# Design review: a minibinder for a DUF4402 protein

The target was a DUF4402 domain-containing protein from Prolixibacteraceae.

Target sequence: MKYRISILIFFILSSFANYGLASDKEAEHKASVIIPDVALLSLKVEGNSNVEFQSAAPTTAGEKIDLQSKQESNIWLNYSSIVTSNQKRKITATVVGDIPNGISIKLKVGENIGAGIGELGLSNGSIVLSNSPVDIISGIGSCYTGVGVQNGHPLSYNLEIDENSFYSNSEKGETSVSVIYTLTDDN

Starting binder sequence: NSMVVSMEVEEEEVDDNDPVVDLLDDPRTAVIRTSFFFEREGDDDGDTDYLRVKIRVLRRKRR

Modelled complex:
């Protein structure tokens, strides 16, 4: 008299048992190690350096005065770099502002010395600074130069002056320009 | 006449919060600035022209 109802309830309960099995087995804890990117750049000045260039009156018509800095490198470029793969970094230099007419600013970049460790960069030698970015050091991997003077790359500035161009255009008393050094990815 | 050129290099410490040293907002880039100041004295008496070049190297505080 009551056998038909029991079979129907049994099949409904079987269907509900399948919904509860999948979610709890998918939980897992993931751990990962993140290596931070590091890009640090600084300049260190070694003492006070006053450089007096030789000035000369022209001895021959049409000759220009060559002025050379007698200053040895007293500026040291320090950097730290951590890259996450075989990526490399570079340092560029760019002038912002107008260099006075008749003046050329030359940058001499020495090779790395001191307490540095890792994939230290290579100097590109002597560079004429301009408003266009120029690579001064390349091939920087994960490394640090060490801190302070006598570590990293020595820098020195040399001025070349064309007296005719300088005199003909410059009645202003003062002007300034900036040189921006950038440590960035070399990709 | 003659021209006297002098070049000075000096270091100036700036605070990390100073907007002068915050030139790029790129987390993979580090930037520093140097400033070149060219001072030309006029030929008041006509004896000597003077060009002074001051180079200021700005540094951030260490961390």
């Amino acid at each position: 008299m009551k056998y038909r109802i029991s079979i129907l309830i049994f099949f409904i309960l079987s269907s509900f048992a399948n919904y509860g099995l999948a979610s709890d087995k998918e939980a897992e804890h993931k751990a990962s190690v993140i290596i931070p990117d590091v890009a640090l750049l600084s300049l260190k000045v070694e003492g006070n350096s006053n450089v007096e260039f030789q000035s000369a009156a022209p001895t021959t018509a049409g000759e220009k005065i060559d002025l050379q800095s007698k200053q040895e490198s007293n500026i040291w470029l320090n950097y730290s770099s951590i890259v996450t793969s075989n990526q490399k970094r570079k340092i560029t230099a760019t002038v912002v502002g107008d260099i006075p007419n008749g003046i050329s600013i030359k940058l001499k970049v020495g090779e790395n010395i001191g307490a540095g460790i890792g994939e230290l960069g290579l100097s590109n030698g002597s560079i004429v600074l301009s408003n266009s970015p120029v690579d001064i050091i390349s091939g920087i991997g994960s490394c640090y130069t060490g801190v302070g003077v006598q570590n990293g790359h020595p820098l020195s500035y040399n001025l070349e002056i064309d007296e005719n161009s300088f005199y003909s255009n410059s009645e202003k008393g003062e002007t300034s320009v900036s040189v921006i050094y950038t440590l960035t990815d070399d990709n | 006449n003659s021209m006297v050129v002098s070049m000075e290099v000096e270091e100036e410490e700036v605070d990390d919060n100073d907007p002068v040293v915050d030139l790029l907002d790129d987390p993979r880039t580090a930037v520093i600035r140097t400033s070149f100041f060219f001072e030309r004295e006029g030929d008041d008496d006509g004896d000597t022209d003077y060009l002074r070049v001051k180079i200021r190297v700005l540094r951030r505080k260490r961390r």

All structures and effects on binding were computed from predicted models of the interface, and none was measured.

## The first strand and the target's E174 region

Step 1 made M7V, E10W and E39L in the starting binder, the initial reference. M7 had touched target L159, E10 had grazed target V45, and E39 had sat beside the like-charged target E174. The predicted effect on affinity was neutral, and the edits were dropped. V7 kept its backbone pairing but no longer reached target L159, W10 stayed peripheral, and L39 removed the charge conflict. A loss and a gain may have cancelled.

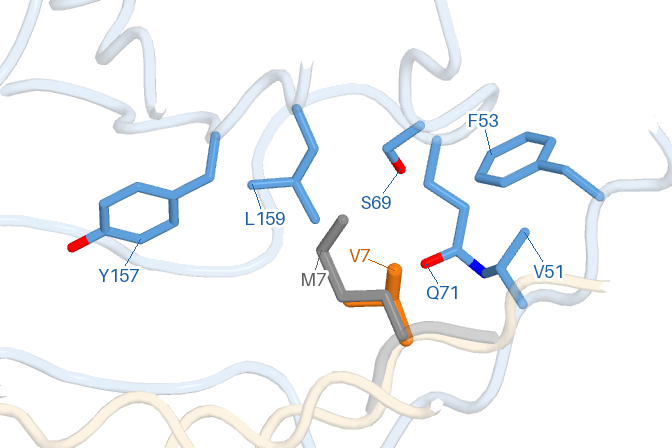
M7V near target V51, F53 and L159, with the old side chain gray, the new one orange and target residues blue. Dashes in these pictures mark polar contacts in a single prediction; the discussion ignores those that don't recur across predictions.

Step 2 combined M3L on the first strand with E39D on the second. M3 had rested against target F166 and Y167, and E39 against target E174. When it came to this pair, predicted binding got better, and the design became the reference. L3 contacted target I161 and F166 and paired its backbone with target S55, while the shorter D39 touched target E174 without bringing the charges close. Added strand pairing, reduced repulsion or both could have helped.

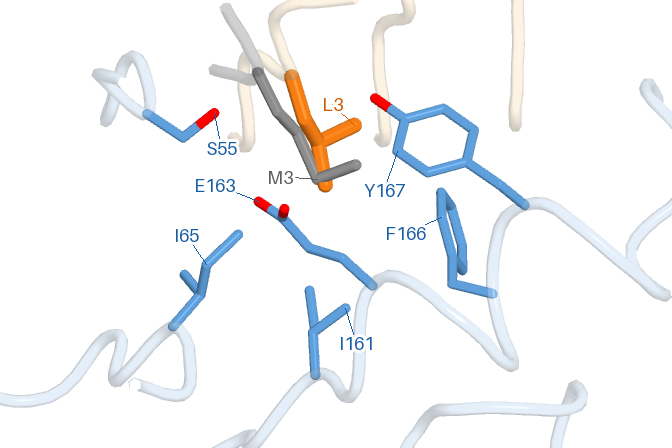
M3L among target S55, I161, F166 and Y167.

Step 3 tried S6F, D39L and I55V, whose old side chains had touched target E52, E174 and Y157, respectively. With these in place, the target was predicted to be engaged about as well as by the reference, which stood. All three kept their partners, and L39 also reached target G173. Extra hydrophobic surface beside these target glutamates apparently offered little.

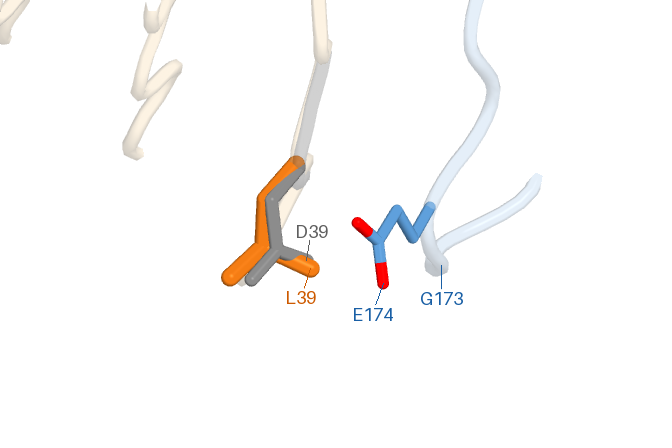
D39L beside target G173 and E174.

## The second strand and its neighbours

Step 4 introduced A30Y and V31N. A30 had fitted against target A39 and L40, and V31 against target T182. The predicted effect on affinity was detrimental, so neither was kept. Y30 lost target L40, N31 added target I180, and binder R28 lost contacts with target D37 and R89. Tyrosine may have been too bulky here, although asparagine's weak preference for strands could also have mattered.

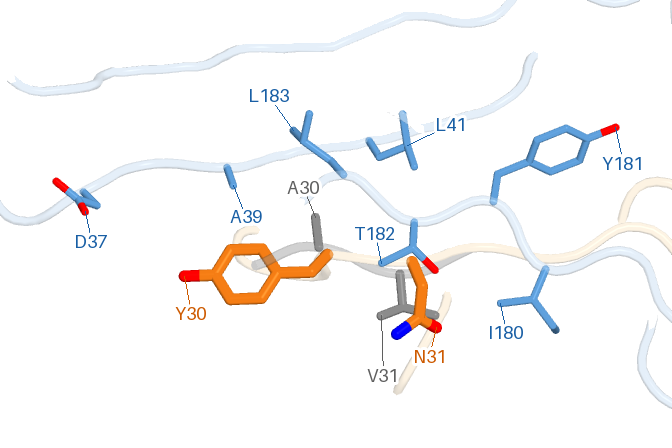
A30Y and V31N with target A39, I180, T182 and L183.

Step 5 paired A30S with I32V. A30 had met target A39 and L40, while I32 had lain against target L41, S42, L43 and Y181. For these edits, modelled binding stayed about where it was, as did the reference. S30 hydrogen-bonded to the backbone of target L41, and V32 kept its neighbours, suggesting that modest size changes fitted. Binder R28 lost the same contacts as in step 4, so that loss alone probably did not explain the earlier decline.

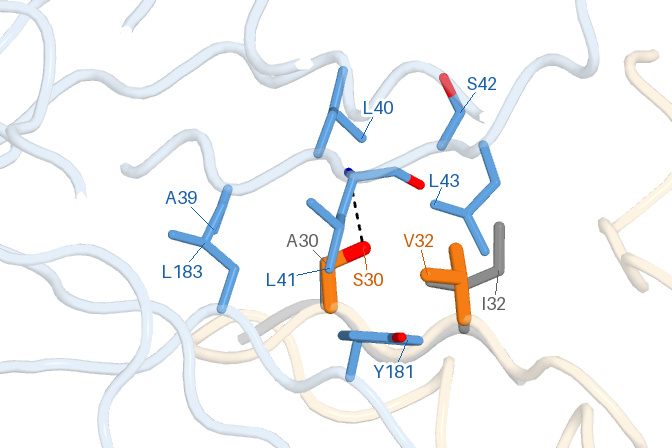
I32V and A30S near target L40, L41, L43 and Y181.

Step 6 made V5I and D39E. V5 had contacted target L67 and I161, and D39 target E174. With both in place, predicted engagement roughly matched the reference, and neither was carried forward. I5 kept the same partners, and E39 brought the like charges together again. This hinted that M3L had mattered more in step 2, though no variant isolated it.

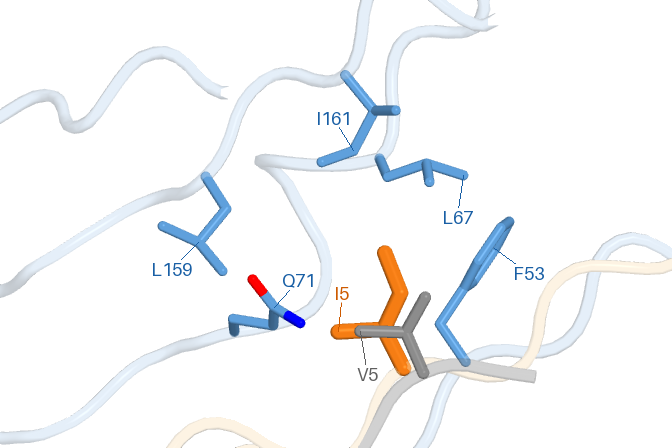
V5I among target F53, L67 and I161.

Step 7 combined E11K, A30Y and R33I. E11 had hydrogen-bonded to the backbone of target V45, A30 had adjoined target A39 and L40, and R33 had lain across target S178 and I180. The predicted effect on affinity was strongly detrimental, and the edits were discarded. The binder could not be placed reliably, so no contacts explained the result. A30Y had now appeared in two poorer designs, but never alone.

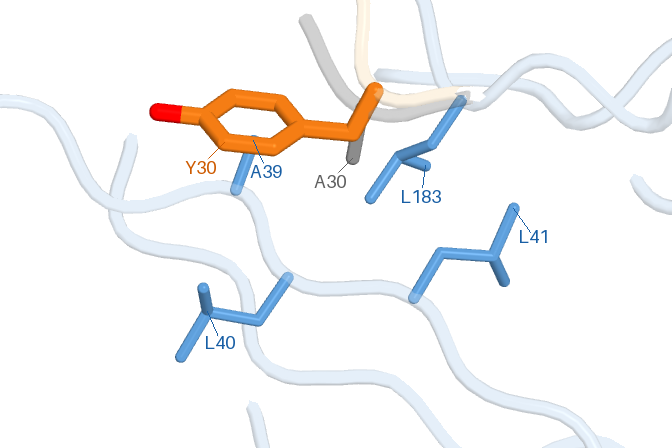
A30Y with target A39, L40, L41 and L183.

Step 8 tried E11L and R28P. E11 had contacted target V45, while the loop residue R28 had formed salt bridges with target D37 and D185 and a backbone hydrogen bond to target R89. As for this pair, predicted binding got worse, and the reference stayed. The placement was again too uncertain to interpret. Both edits removed groups that had made polar contacts, a possible cause.

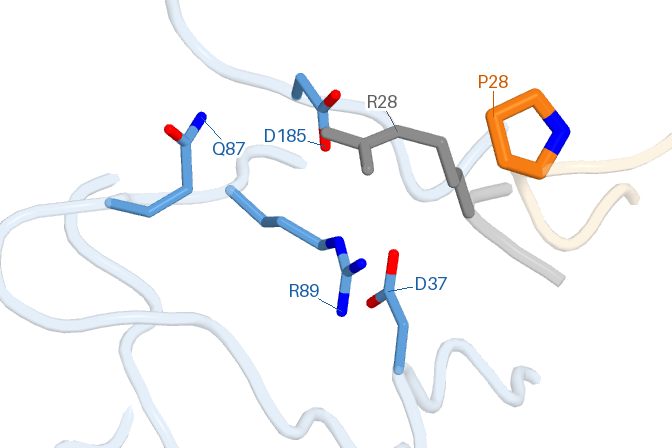
R28P near target D37, R89 and D185.

Step 9 made one edit per strand: V4L, R33Q and I55F. V4 had touched target E52 and Q54, R33 target S178 and I180, and I55 target Y157. With these in place, the target was expected to be engaged about as well as by the reference, which was retained. Q33 hydrogen-bonded to target S178 and F55 reached target I75, but L4 left target E52. Packing lost by binder M7 and I32 may also have offset the gains.

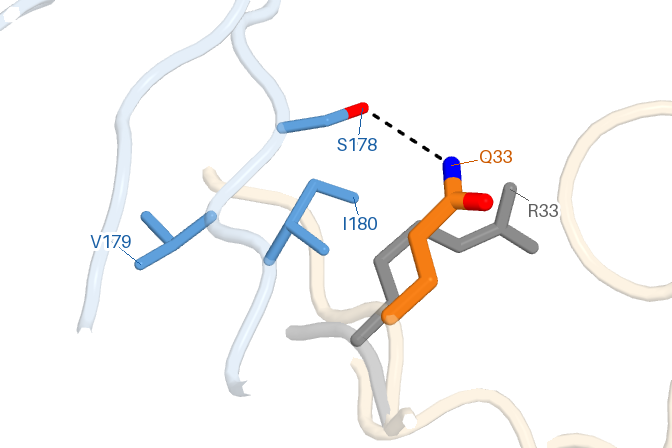
R33Q beside target S178, V179 and I180.

Step 10 introduced R28N, T34I and S35R. R28 had bridged to target D37 and D185, T34 had hydrogen-bonded to target Y157 and paired with target V179, and S35 had only brushed target V177 and S178. The predicted effect on affinity was strongly beneficial, and this design became the reference.

The second strand slid by two residues, so that I34 paired with target V177, its side chain among target I105, Y157 and V179. N28 hydrogen-bonded to the backbone of target L183, R35 formed a salt bridge with target E174, and binder P27 paired with target L41. The new register plausibly profited from a nonpolar residue in a hydrophobic patch and a complementary charge nearby, but no single edit could be credited.

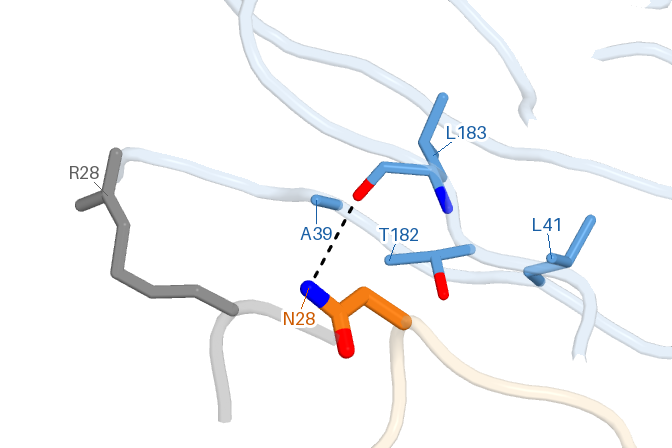
R28N near target A39, L41 and L183, with the old binder laid onto the new pose.

Step 11 combined I32R, R33E and F36L. I32 had nestled among target L43, Y157 and Y181, R33 had skimmed target S176 to S178, and F36 had contacted target P100, I103, T175 and V177. When it came to these edits, predicted binding got much worse, and they were rejected. The strand returned to its earlier register, with R32 paired to target Y181, L36 paired to target V177, and E33 hydrogen-bonded to target S178. A charge facing the hydrophobic patch, or the loss of the aromatic ring, may have disfavored the newer alignment.

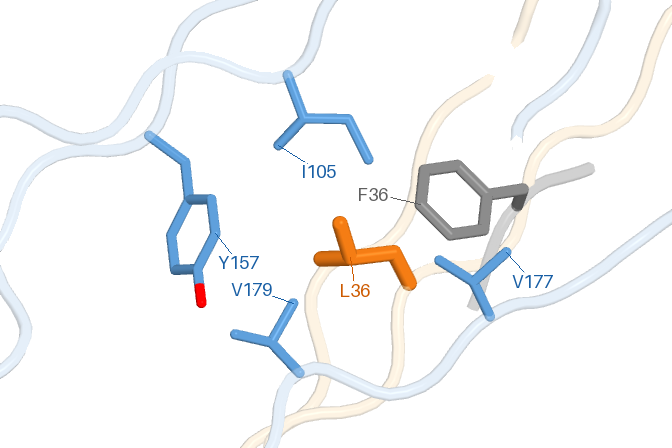
F36L among target I105, Y157, V177 and V179, with the old binder laid onto the new pose.

## The target's N74–I75 patch and the strand edges

Step 12 made V9Y and N28V. V9 had touched target V45, N74 and I75 and paired with target S49, while N28 had met target A39 and L183. With both in place, modelled engagement was about equal to that of the reference, which remained. Y9 kept target N74 and I75 and hydrogen-bonded to the backbone of target Y157. V28 preserved the backbone pairing with target L183, suggesting that the asparagine side chain was dispensable.

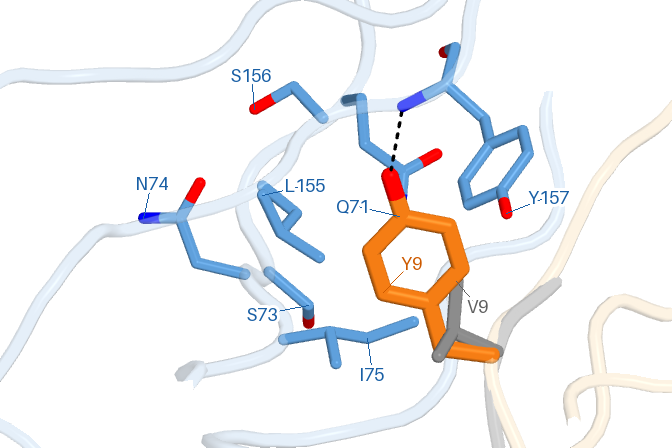
V9Y near target S73, N74, I75 and Y157.

Step 13 tried S6N and R33F. S6 had lain against target E52 and F53, and R33 had made only glancing contact around target S178. The predicted effect on affinity was detrimental, and both were dropped. N6 traded its neighbours for a hydrogen bond to target N50, F33 leaned on target S178, and binder F36 lost target V177. The lost packing may have outweighed the additions, but the contacts gave no clear cause.

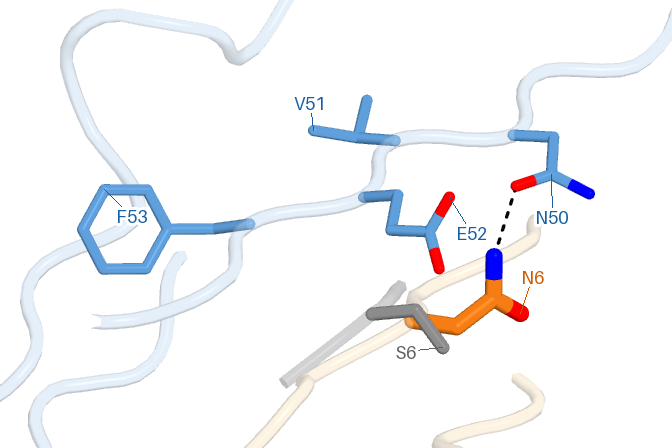
S6N alongside target N50, E52 and F53.

Step 14 paired V9S with R33Q. V9 had contacted target V45, N74 and I75, whereas R33 had scarcely reached the target. For this pair, computed binding got much worse, leaving the reference unchanged. S9 hydrogen-bonded to target N74 but gave up the nonpolar contacts, and Q33 touched target S176. Lost packing at binder position 9 seemed the likelier cause, although R33Q had been tolerated only in the earlier register.

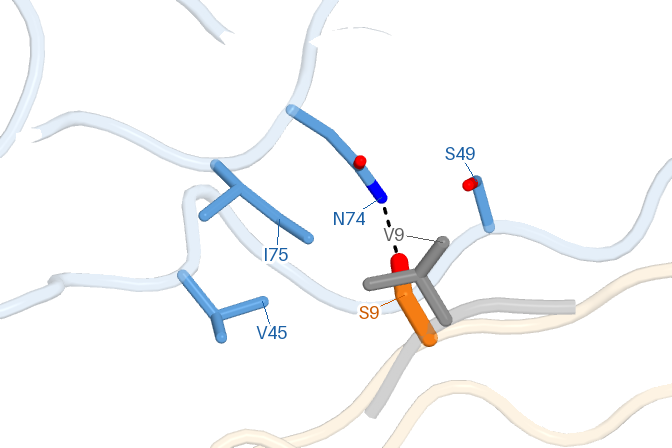
V9S with target V45, S49, N74 and I75.

Step 15 made F37V on the second strand and D49N on the third. F37 had touched target E174, and D49 target Y167. With these in place, the target was predicted to be held about as well as by the reference, so they were not adopted. Both contacts persisted, suggesting that neither the ring nor the charge was essential.

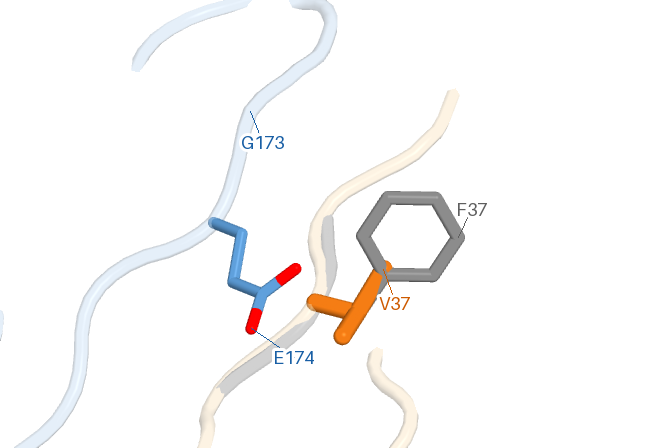
F37V beside target G173 and E174.

Step 16 combined V5I, V9N and I34H. V5 had touched target L67 and I161, V9 target V45, N74 and I75, and I34 target I105, Y157 and V179. The predicted effect on affinity was detrimental, and the reference stood. I5 kept its side-chain partners, N9 hydrogen-bonded to target N74 but lost target V45, and H34 lost target I105 and V179. Polar groups probably suited these two hydrophobic sites poorly, though their effects could not be separated.

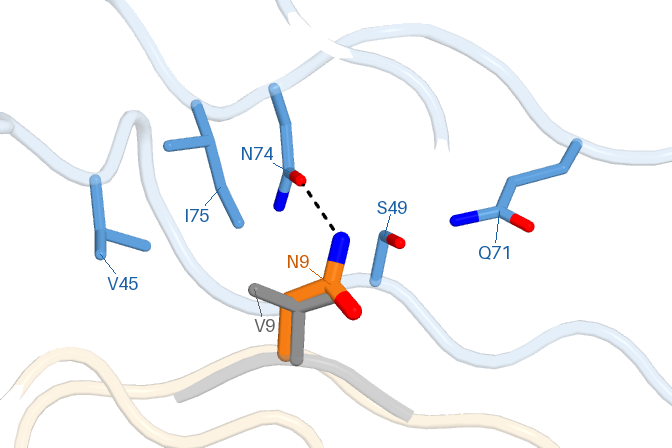
V9N near target V45, S49, N74 and I75.

## The whole interface

The best design came from step 10 and carried M3L, R28N, T34I, S35R and E39D. It was predicted to bind far better than the start, with a confidently modelled interface.

Final binder sequence: NSLVVSMEVEEEEVDDNDPVVDLLDDPNTAVIRIRFFFDREGDDDGDTDYLRVKIRVLRRKRR

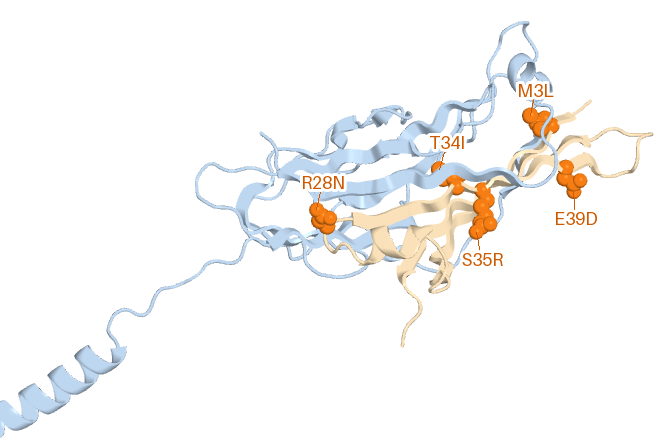
The final complex, with the target pale blue, the binder pale orange and side chains that differ from the start as orange spheres.

The predictions favored a binder that paired its backbone along two target edges: S49 to A56 with the first strand, and G173 to L183 with the second strand and its preceding loop. Hydrophobic side chains carried much of the interface. Binder L3 and V5 covered target I65, L67, I161 and F166, while binder I32, I34 and F36 spanned the patch formed by target L43, I103, I105, Y157 and V179. Binder position 9 appeared to need nonpolar surface against target I75, from valine or tyrosine, and position 30 fared best when small. Near target E174, the favored design offered a positive R35, while binder positions 37, 39 and 49 tolerated substitution.

The predictions disfavored designs with arginine at binder position 32, histidine at 34, or serine or asparagine at 9, even when new hydrogen bonds formed. Designs carrying A30Y, R28P, F36L, S6N with R33F, or a replacement for binder E11 also fared worse. Because every edit came with others, these cautions applied to combinations, and the most consistent preference was for intact strand pairing backed by hydrophobic packing.